# Designing a minibinder for an RsmD family RNA methyltransferase

The target, an RsmD family RNA methyltransferase: MRVISGSARRTNLKTVPGESTRPTTDRIKETLFNMIQGELYDCLFLDLFSGSGAIGIEALSRGARRCYFVEQAKEAVACIRQNLDTTHLEQKAVVMDCDVLAAIGRLKGKEKPFDFIFMDPPYNKNFEFHVLDELRQMDYVDDHTVIIVEASKETSFDYLDQFGYEMIKRKEYKTNMHIFIQKK

The starting binder, 72 residues long: MARDFENMSAEELQAELRRIGKEAARRLGWKRTAQAFKRGVNIDVLEDIVRQAGFEDLLAQVRRIRELLERQ

Folding the sequences together gives this model.
């Protein structure tokens, strides 16, 4: 996995053992960031279920002002910190070594609304539902915040309307997709 | 290109990077980025933007400014 564009372009990122079995590929990451690049500069970015930090680090490399990384696995957290050091992006990063739902609650009152919130939870565990439910109650999620979910193509989002969200874009790949979600 | 970068100070070259960034963002319709570039521009980010967009005129200017800043 490498940084594709920006200040840390071409830097190789350390990966977590086992993470490479289903990582976002460099091509999928490139496609995602090309779709949002016009809104990234100086943005506030939240990377939930961060893994090695590849998504949040790409956002910082492309000019995000700050990125919060949420990850609870000790080896993944160590990997995020190593990758931030290698890319020289640590001063723009906040690493939250905790459970995602706990982190969502702890962020109340601490930041202006996020421009982007990204999540790539383990598939088929219903984490998308619970995270989206918690986020709709947070002061840092407003009608300009774009929530991006990486999910299997079989994952249902039929509850979005009931939560006051709408799907504004769906980008499908061979085995997965990115869903772009905003408050109504 | 009518602009003479070679006699500019580092501060003047940074102002030119902001101008180039605003123009690149304007061509792309990136209103938020254009506004952000008024406050400052990372030259590596800007170079990648203009290169990927195919803005050869702006790319040449960014690369020239980088060369001059590196000599200072």
């Amino acid at each position: 996995m490498r940084v594709i564009s920006g200040s840390a372009r071409r830097t190789n990122l350390k990966t977590v053992p086992g993470e490479s079995t289903r990582p976002t590929t460099d091509r999928i990451k490139e496609t995602l960031f090309n779709m949002i690049q016009g809104e990234l500069y100086d943005c506030l970015f939240l990377d939930l279920f961060s893994g090695s930090g590849a998504i949040g680090i790409e956002a910082l490399s492309r000019g995000a002002r700050r990125c919060y990384f949420v990850e609870q696995a000790k080896e993944a957290v160590a990997c995020i910190r190593q990758n931030l050091d290698t890319t020289h992006l640590e001063q723009k990063a906040v690493v939250m070594d905790c459970d995602v739902l706990a982190a969502i609650g702890r962020l109340k009152g601490k930041e202006k609304p996020f421009d982007f919130i990204f999540m790539d939870p383990p598939y088929n565990k219903n984490f998308e539902f619970h995270v989206l439910d918690e986020l709709r109650q947070m002061d840092y999620v407003d009608d300009h915040t774009v929530i991006i979910v990486e999910a299997s193509k079989e994952t249902s989002f039929d509850y979005l309307d009931q939560f006051g969200y709408e799907m504004i874009k769906r980008k499908e790949y061979k085995t997965n997709m990115h869903i772009f979600i905003q408050k109504k | 290109m009518a602009r003479d970068f070679e006699n500019m100070s580092a501060e003047e070259l940074q102002a030119e990077l902001r101008r180039i960034g605003k123009e690149a963002a304007r061509r792309l319709g990136w209103k938020r980025t254009a506004q952000a570039f008024k406050r400052g521009v990372n030259i590596d980010v800007l170079e990648d933007i203009v290169r990927q967009a195919g803005f050869e005129d702006l790319l040449a200017q960014v690369r020239r400014i980088r060369e001059l800043l590196e000599r200072q």

The site combines helical target residues, including Q37, G38, E39 and R62, with loop residues, including S5, G6, S7, R9, Y41, D42 and D115. The binder's second helix and flanking loops lie along the target's stretch from Q37 to D42, while its third helix reaches the stretch from S5 to R9.

All structures and effects on binding described here are predicted, not measured. Each trial makes one or more replacements in the parent sequence, meaning the best binder so far.

## The second helix and its flanking loops

Q: What does F37T do in the binder's second helix?

A: It scores far below the parent sequence. The binder's F37 rests against the target's Y41, and with threonine there, no reliable complex is predicted. A small, polar side chain probably cannot replace the broad surface that phenylalanine offers the tyrosine.

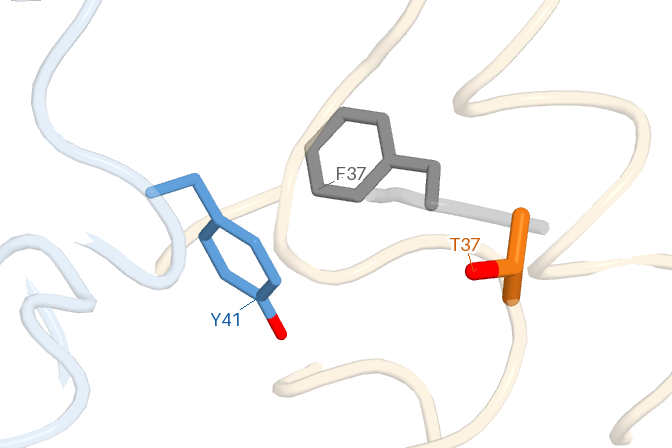
F37T near the target's Y41, overlaid on the parent's pose, with the old side chain gray, the new one orange and target residues blue. Throughout, dashed lines are the polar contacts of just the one model drawn; only those that persist from model to model count as bonds in the text.

Q: How does N42D fare in the loop before the third helix?

A: It scores above the parent sequence and takes its place. Like the asparagine, the binder's new D42 makes a backbone hydrogen bond to the target's Y41, but it also packs against that residue. Elsewhere, the binder's T33, V45 and D48 gain contact with the target's Y41, G63 and G6, respectively, while D48 loses a hydrogen bond to the target's S5. The aspartate may help the whole face settle more closely.

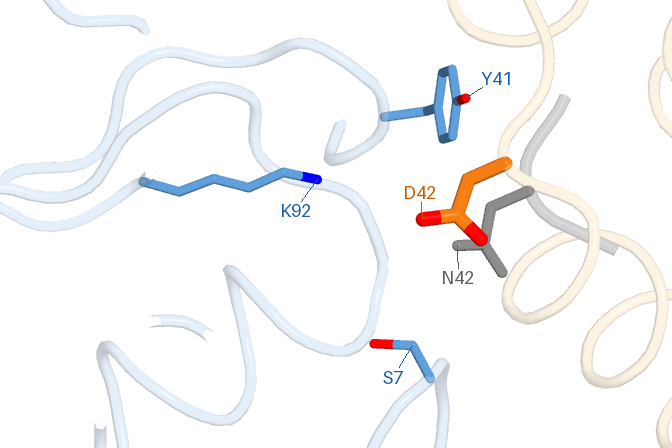
N42D with the target's S7, Y41 and K92.

Q: What happens with W30H, in the loop before the second helix?

A: The variant scores far below the parent sequence. The binder's W30 lies across the target's Q37 and G38, and histidine yields no dependable binding pose. Glycine leaves the target's backbone exposed, and a wide indole ring probably covers it better than a smaller, more polar imidazole.

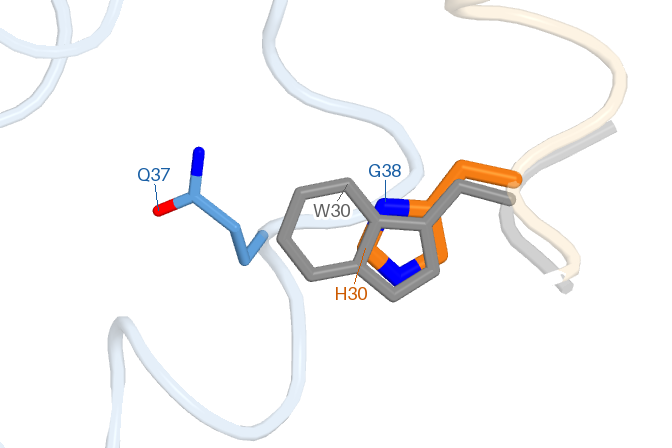
W30H beside the target's Q37 and G38.

Q: Where does R32Y/T33L leave the binder?

A: Far below the parent sequence. The binder's R32 hydrogen-bonds to the backbone of the target's E39, packs against it and forms a salt bridge with the target's D115. The binder's T33 hydrogen-bonds to the target's G38 backbone and touches Y41. The variant cannot be placed with confidence. Tyrosine lacks the charge and leucine the hydroxyl, so either could be responsible.

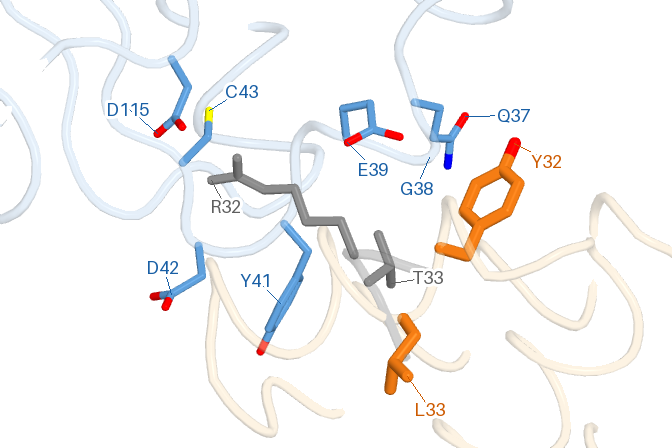
R32Y/T33L overlaid on the parent's pose, with target residues including G38, E39, Y41 and D115.

Q: What is the effect of V41W in the binder's loop?

A: It scores far below the parent sequence. The binder's V41 only grazes the target's Y41, yet tryptophan leaves the pose uncertain. That faint contact does not explain the result, though a larger side chain may disturb the loop's shape.

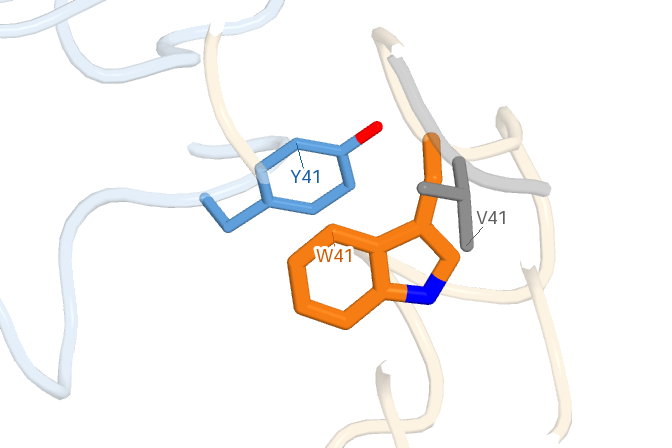
V41W overlaid on the parent's pose, next to the target's Y41.

Q: How does A36Y compare?

A: This replacement also scores far below the parent sequence. The binder's A36 sits against the target's Y41, and no convincing complex emerges with tyrosine. Where a methyl group already reaches the target, there may be no room for a ring.

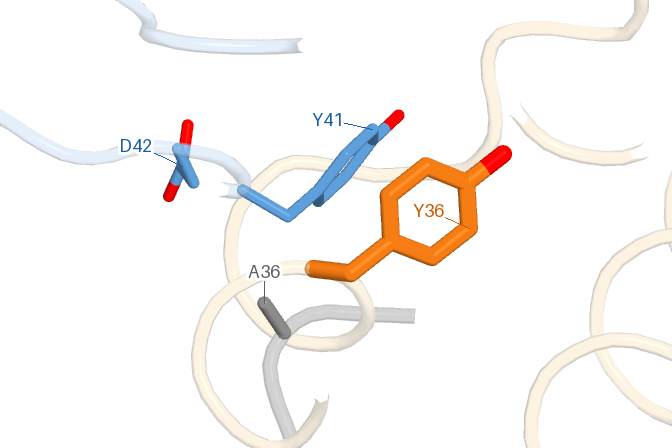
A36Y overlaid on the parent's pose, with the target's Y41 and D42.

Q: And T33L/A36H?

A: The pair scores far below the parent sequence, with no reliable pose. Both original residues touch the target's Y41, and the binder's T33 also hydrogen-bonds to the target's G38. Crowding or the loss of that bond could explain the result, but neither replacement is tested alone.

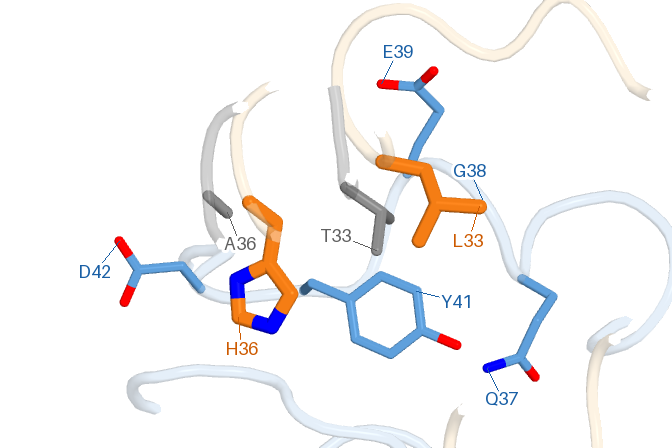
T33L/A36H with target residues including G38, Y41 and D42.

## The third helix

Q: What comes of D44T/D48G?

A: It scores far below the parent sequence. The binder's T44 still contacts the target's S7, as D44 does. The binder's D48, however, packs against the target's S5 and G6, hydrogen-bonds to the G6 backbone and pairs with R9, whereas glycine makes no lasting contact. Those losses are a plausible cause, although T44 may contribute.

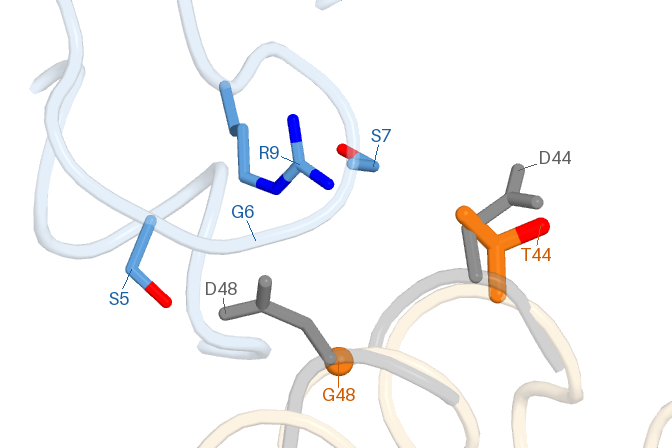
D44T/D48G facing the target's S5, G6, S7 and R9.

Q: What about Q52S, farther along this helix?

A: It scores about level with the parent sequence, which stays in place. The binder's Q52 hydrogen-bonds to the target's S5, while the shorter serine has no stable contact. That bond appears to add little, perhaps because water can satisfy the same groups.

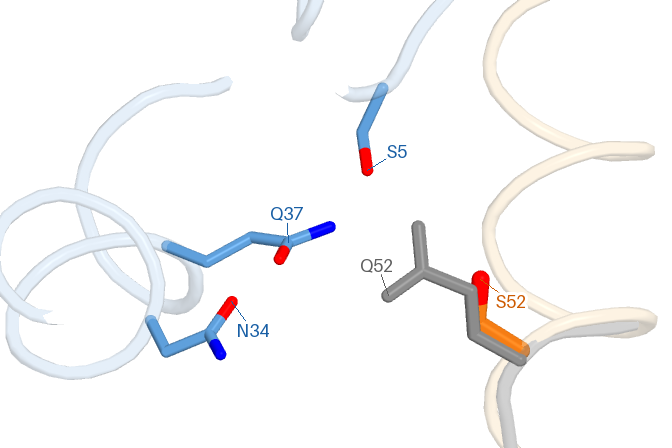
Q52S with the target's S5, N34 and Q37.

Q: How does D44S perform?

A: It scores below the parent sequence. Aspartate and serine both touch the target's S7, so the contacts do not account for the difference. Aspartate's charge may matter, since it can stabilize the start of a helix.

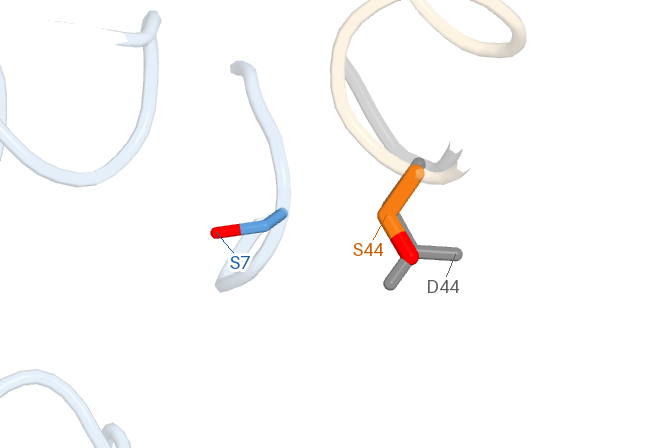
D44S next to the target's S7.

Q: What does D48F do?

A: The variant scores far below the parent sequence and has no trustworthy pose. Phenylalanine cannot reproduce the aspartate's salt bridge to the target's R9 or offer a side-chain hydrogen bond to G6. Together with the glycine variant, this suggests that the position needs polar chemistry that bulk cannot supply.

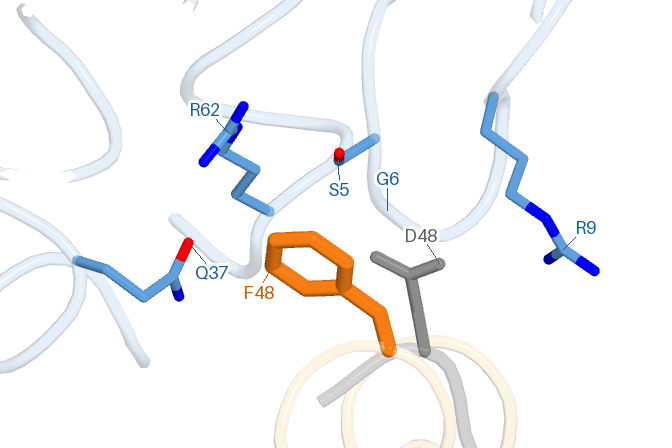
D48F among the target's S5, G6, R9, Q37 and R62.

## Around the target's Y41 and R9

Q: What is the outcome of F37Y?

A: It scores far below the parent sequence. Tyrosine keeps the ring that the binder's F37 presents to the target's Y41, yet the complex becomes uncertain. The added hydroxyl may be hard to fit or bury, so aromatic character alone seems insufficient.

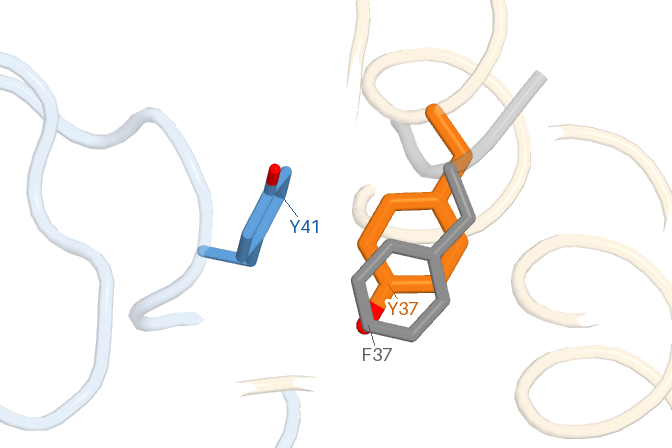
F37Y beside the target's Y41.

Q: How does V41L/R51K turn out?

A: Far below the parent sequence. The binder's V41 just brushes the target's Y41, and its R51 lies against the target's R9 despite their like charges. The variant has no dependable pose. Leucine might distort the loop, as suspected for tryptophan, but its effect cannot be separated from that of lysine.

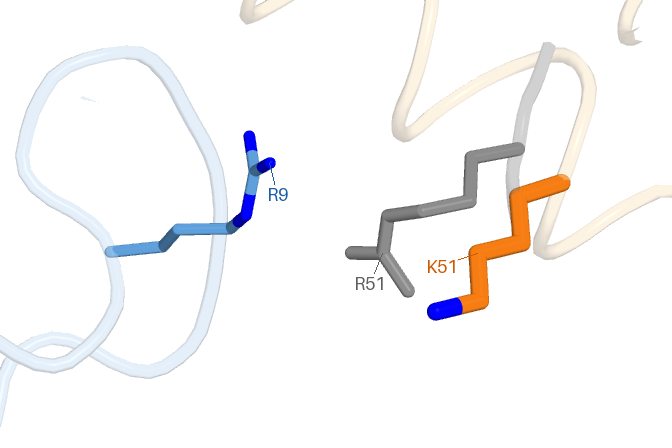
The R51K replacement near the target's R9.

Q: Where does F37W/R51Y stand?

A: It scores far below the parent sequence. Tryptophan enlarges the ring facing the target's Y41, tyrosine removes the positive charge beside the target's R9, and no reliable complex results. A close fit for phenylalanine would agree with all three replacements at binder position 37, though R51Y may share responsibility here.

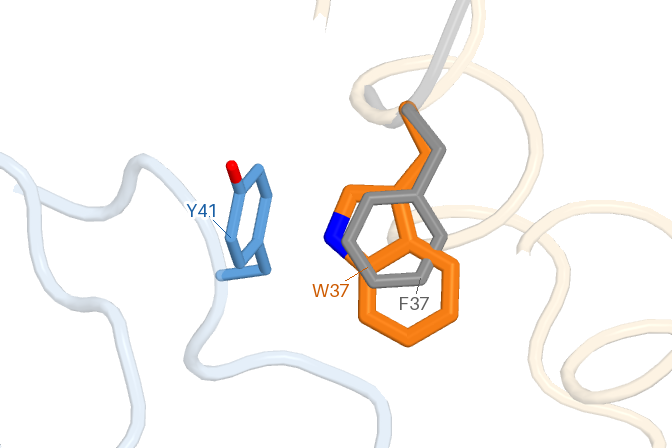
The F37W replacement near the target's Y41.

## The first helix and the central patch

Q: What does A10R change, in the binder's first helix?

A: It scores below the parent sequence. Neither alanine nor arginine holds a contact with the target. Elsewhere, the binder's V45 and R51 lose contact with the target's G63 and R9, respectively, while its D48 regains the hydrogen bond to the target's S5. Any effect is presumably indirect, and the contacts do not reveal its route.

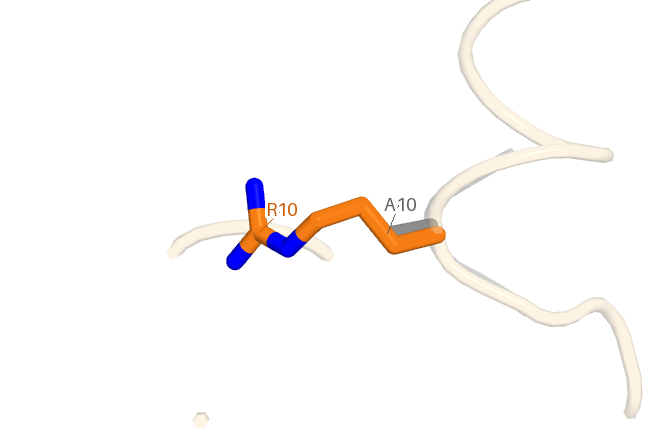
A10R, with no target residue close enough to be drawn.

Q: How does the binder respond to D42V?

A: It scores below the parent sequence. Valine keeps the backbone hydrogen bond to the target's Y41 but loses the packing against it. The binder's V45, D48 and R51 also lose packing against the target's G63, G6 and R9, respectively, although D48 recovers its bond to the target's S5. Aspartate scores above both asparagine and valine here, which suggests that its negative charge helps.

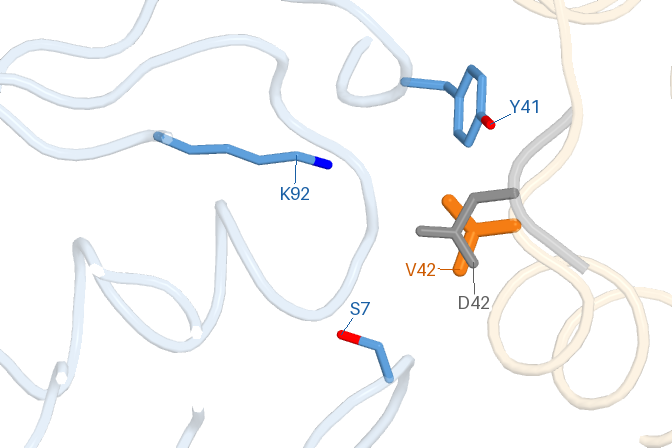
D42V with the target's S7, Y41 and K92.

Q: What follows from R32E/A36I?

A: The pair scores far below the parent sequence and cannot be positioned reliably. Glutamate puts a negative charge where the binder's R32 meets the target's acidic E39 and D115. Isoleucine adds bulk where the binder's A36 meets the target's Y41. Repulsion, crowding or both could be at work.

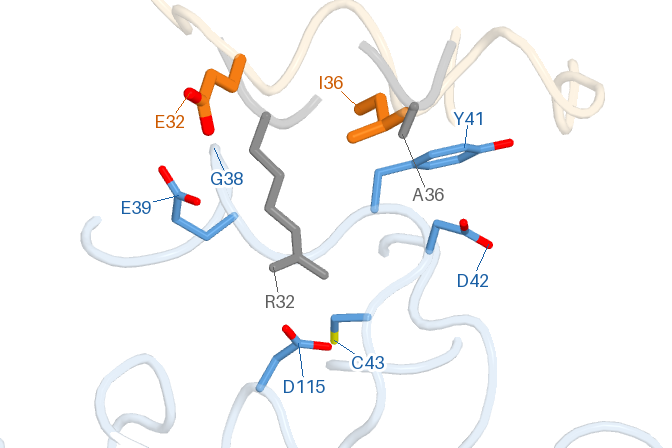
R32E/A36I overlaid on the parent's pose, with target residues including E39, Y41 and D115.

Q: What is the result of K22M/A36G?

A: It scores above the parent sequence, and both replacements are kept. Neither lysine nor methionine at binder position 22 has a lasting target contact. At position 36, alanine's packing against the target's Y41 gives way to glycine's light touch on the target's Y41 and D42. Glycine may ease a tight fit, consistent with the losses in every variant carrying a larger residue there. Methionine might instead help the binder's fold, and the trial does not separate the two.

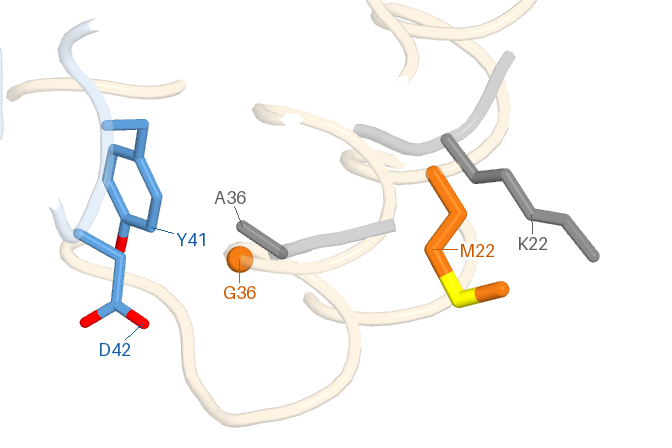
K22M/A36G with the target's Y41 and D42.

## What this target wants from a binder

The best design carries K22M/A36G/N42D and scores far above the starting binder, with a confidently predicted interface.

Its sequence: MARDFENMSAEELQAELRRIGMEAARRLGWKRTAQGFKRGVDIDVLEDIVRQAGFEDLLAQVRRIRELLERQ

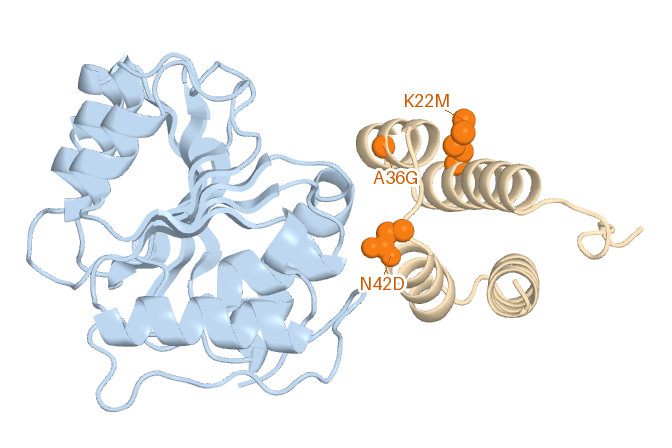
The whole final complex, with the target pale blue, the binder pale orange and the side chains that differ from the start as orange spheres.

The predictions favor a close fit around the target's Y41. The binder's T33, F37 and V45 pack against it, while its G40 and D42 make backbone hydrogen bonds to it. Phenylalanine is preferred at binder position 37, a very small residue at 36 and valine at 41. Nearby, the binder's W30 provides a broad ring over the target's Q37 and G38, and T33 hydrogen-bonds to the G38 backbone.

Complementary charges surround this center. In the final model, the binder's R32 pairs with the target's D115, its R39 with the target's D42, its D42 with the target's K92 and its D48 with the target's R9. Aspartate is favored at binder positions 42, 44 and 48. The support for R32, T33 and R51 is less direct because they change only in pairs, and R39, G40 and V45 are never varied. Position 52 tolerates serine.

The predictions argue against adding bulk at binder positions 36 and 41, altering the rings at 30 and 37, or giving up the charged contacts. Even a position away from the target, such as 10, can affect predicted binding.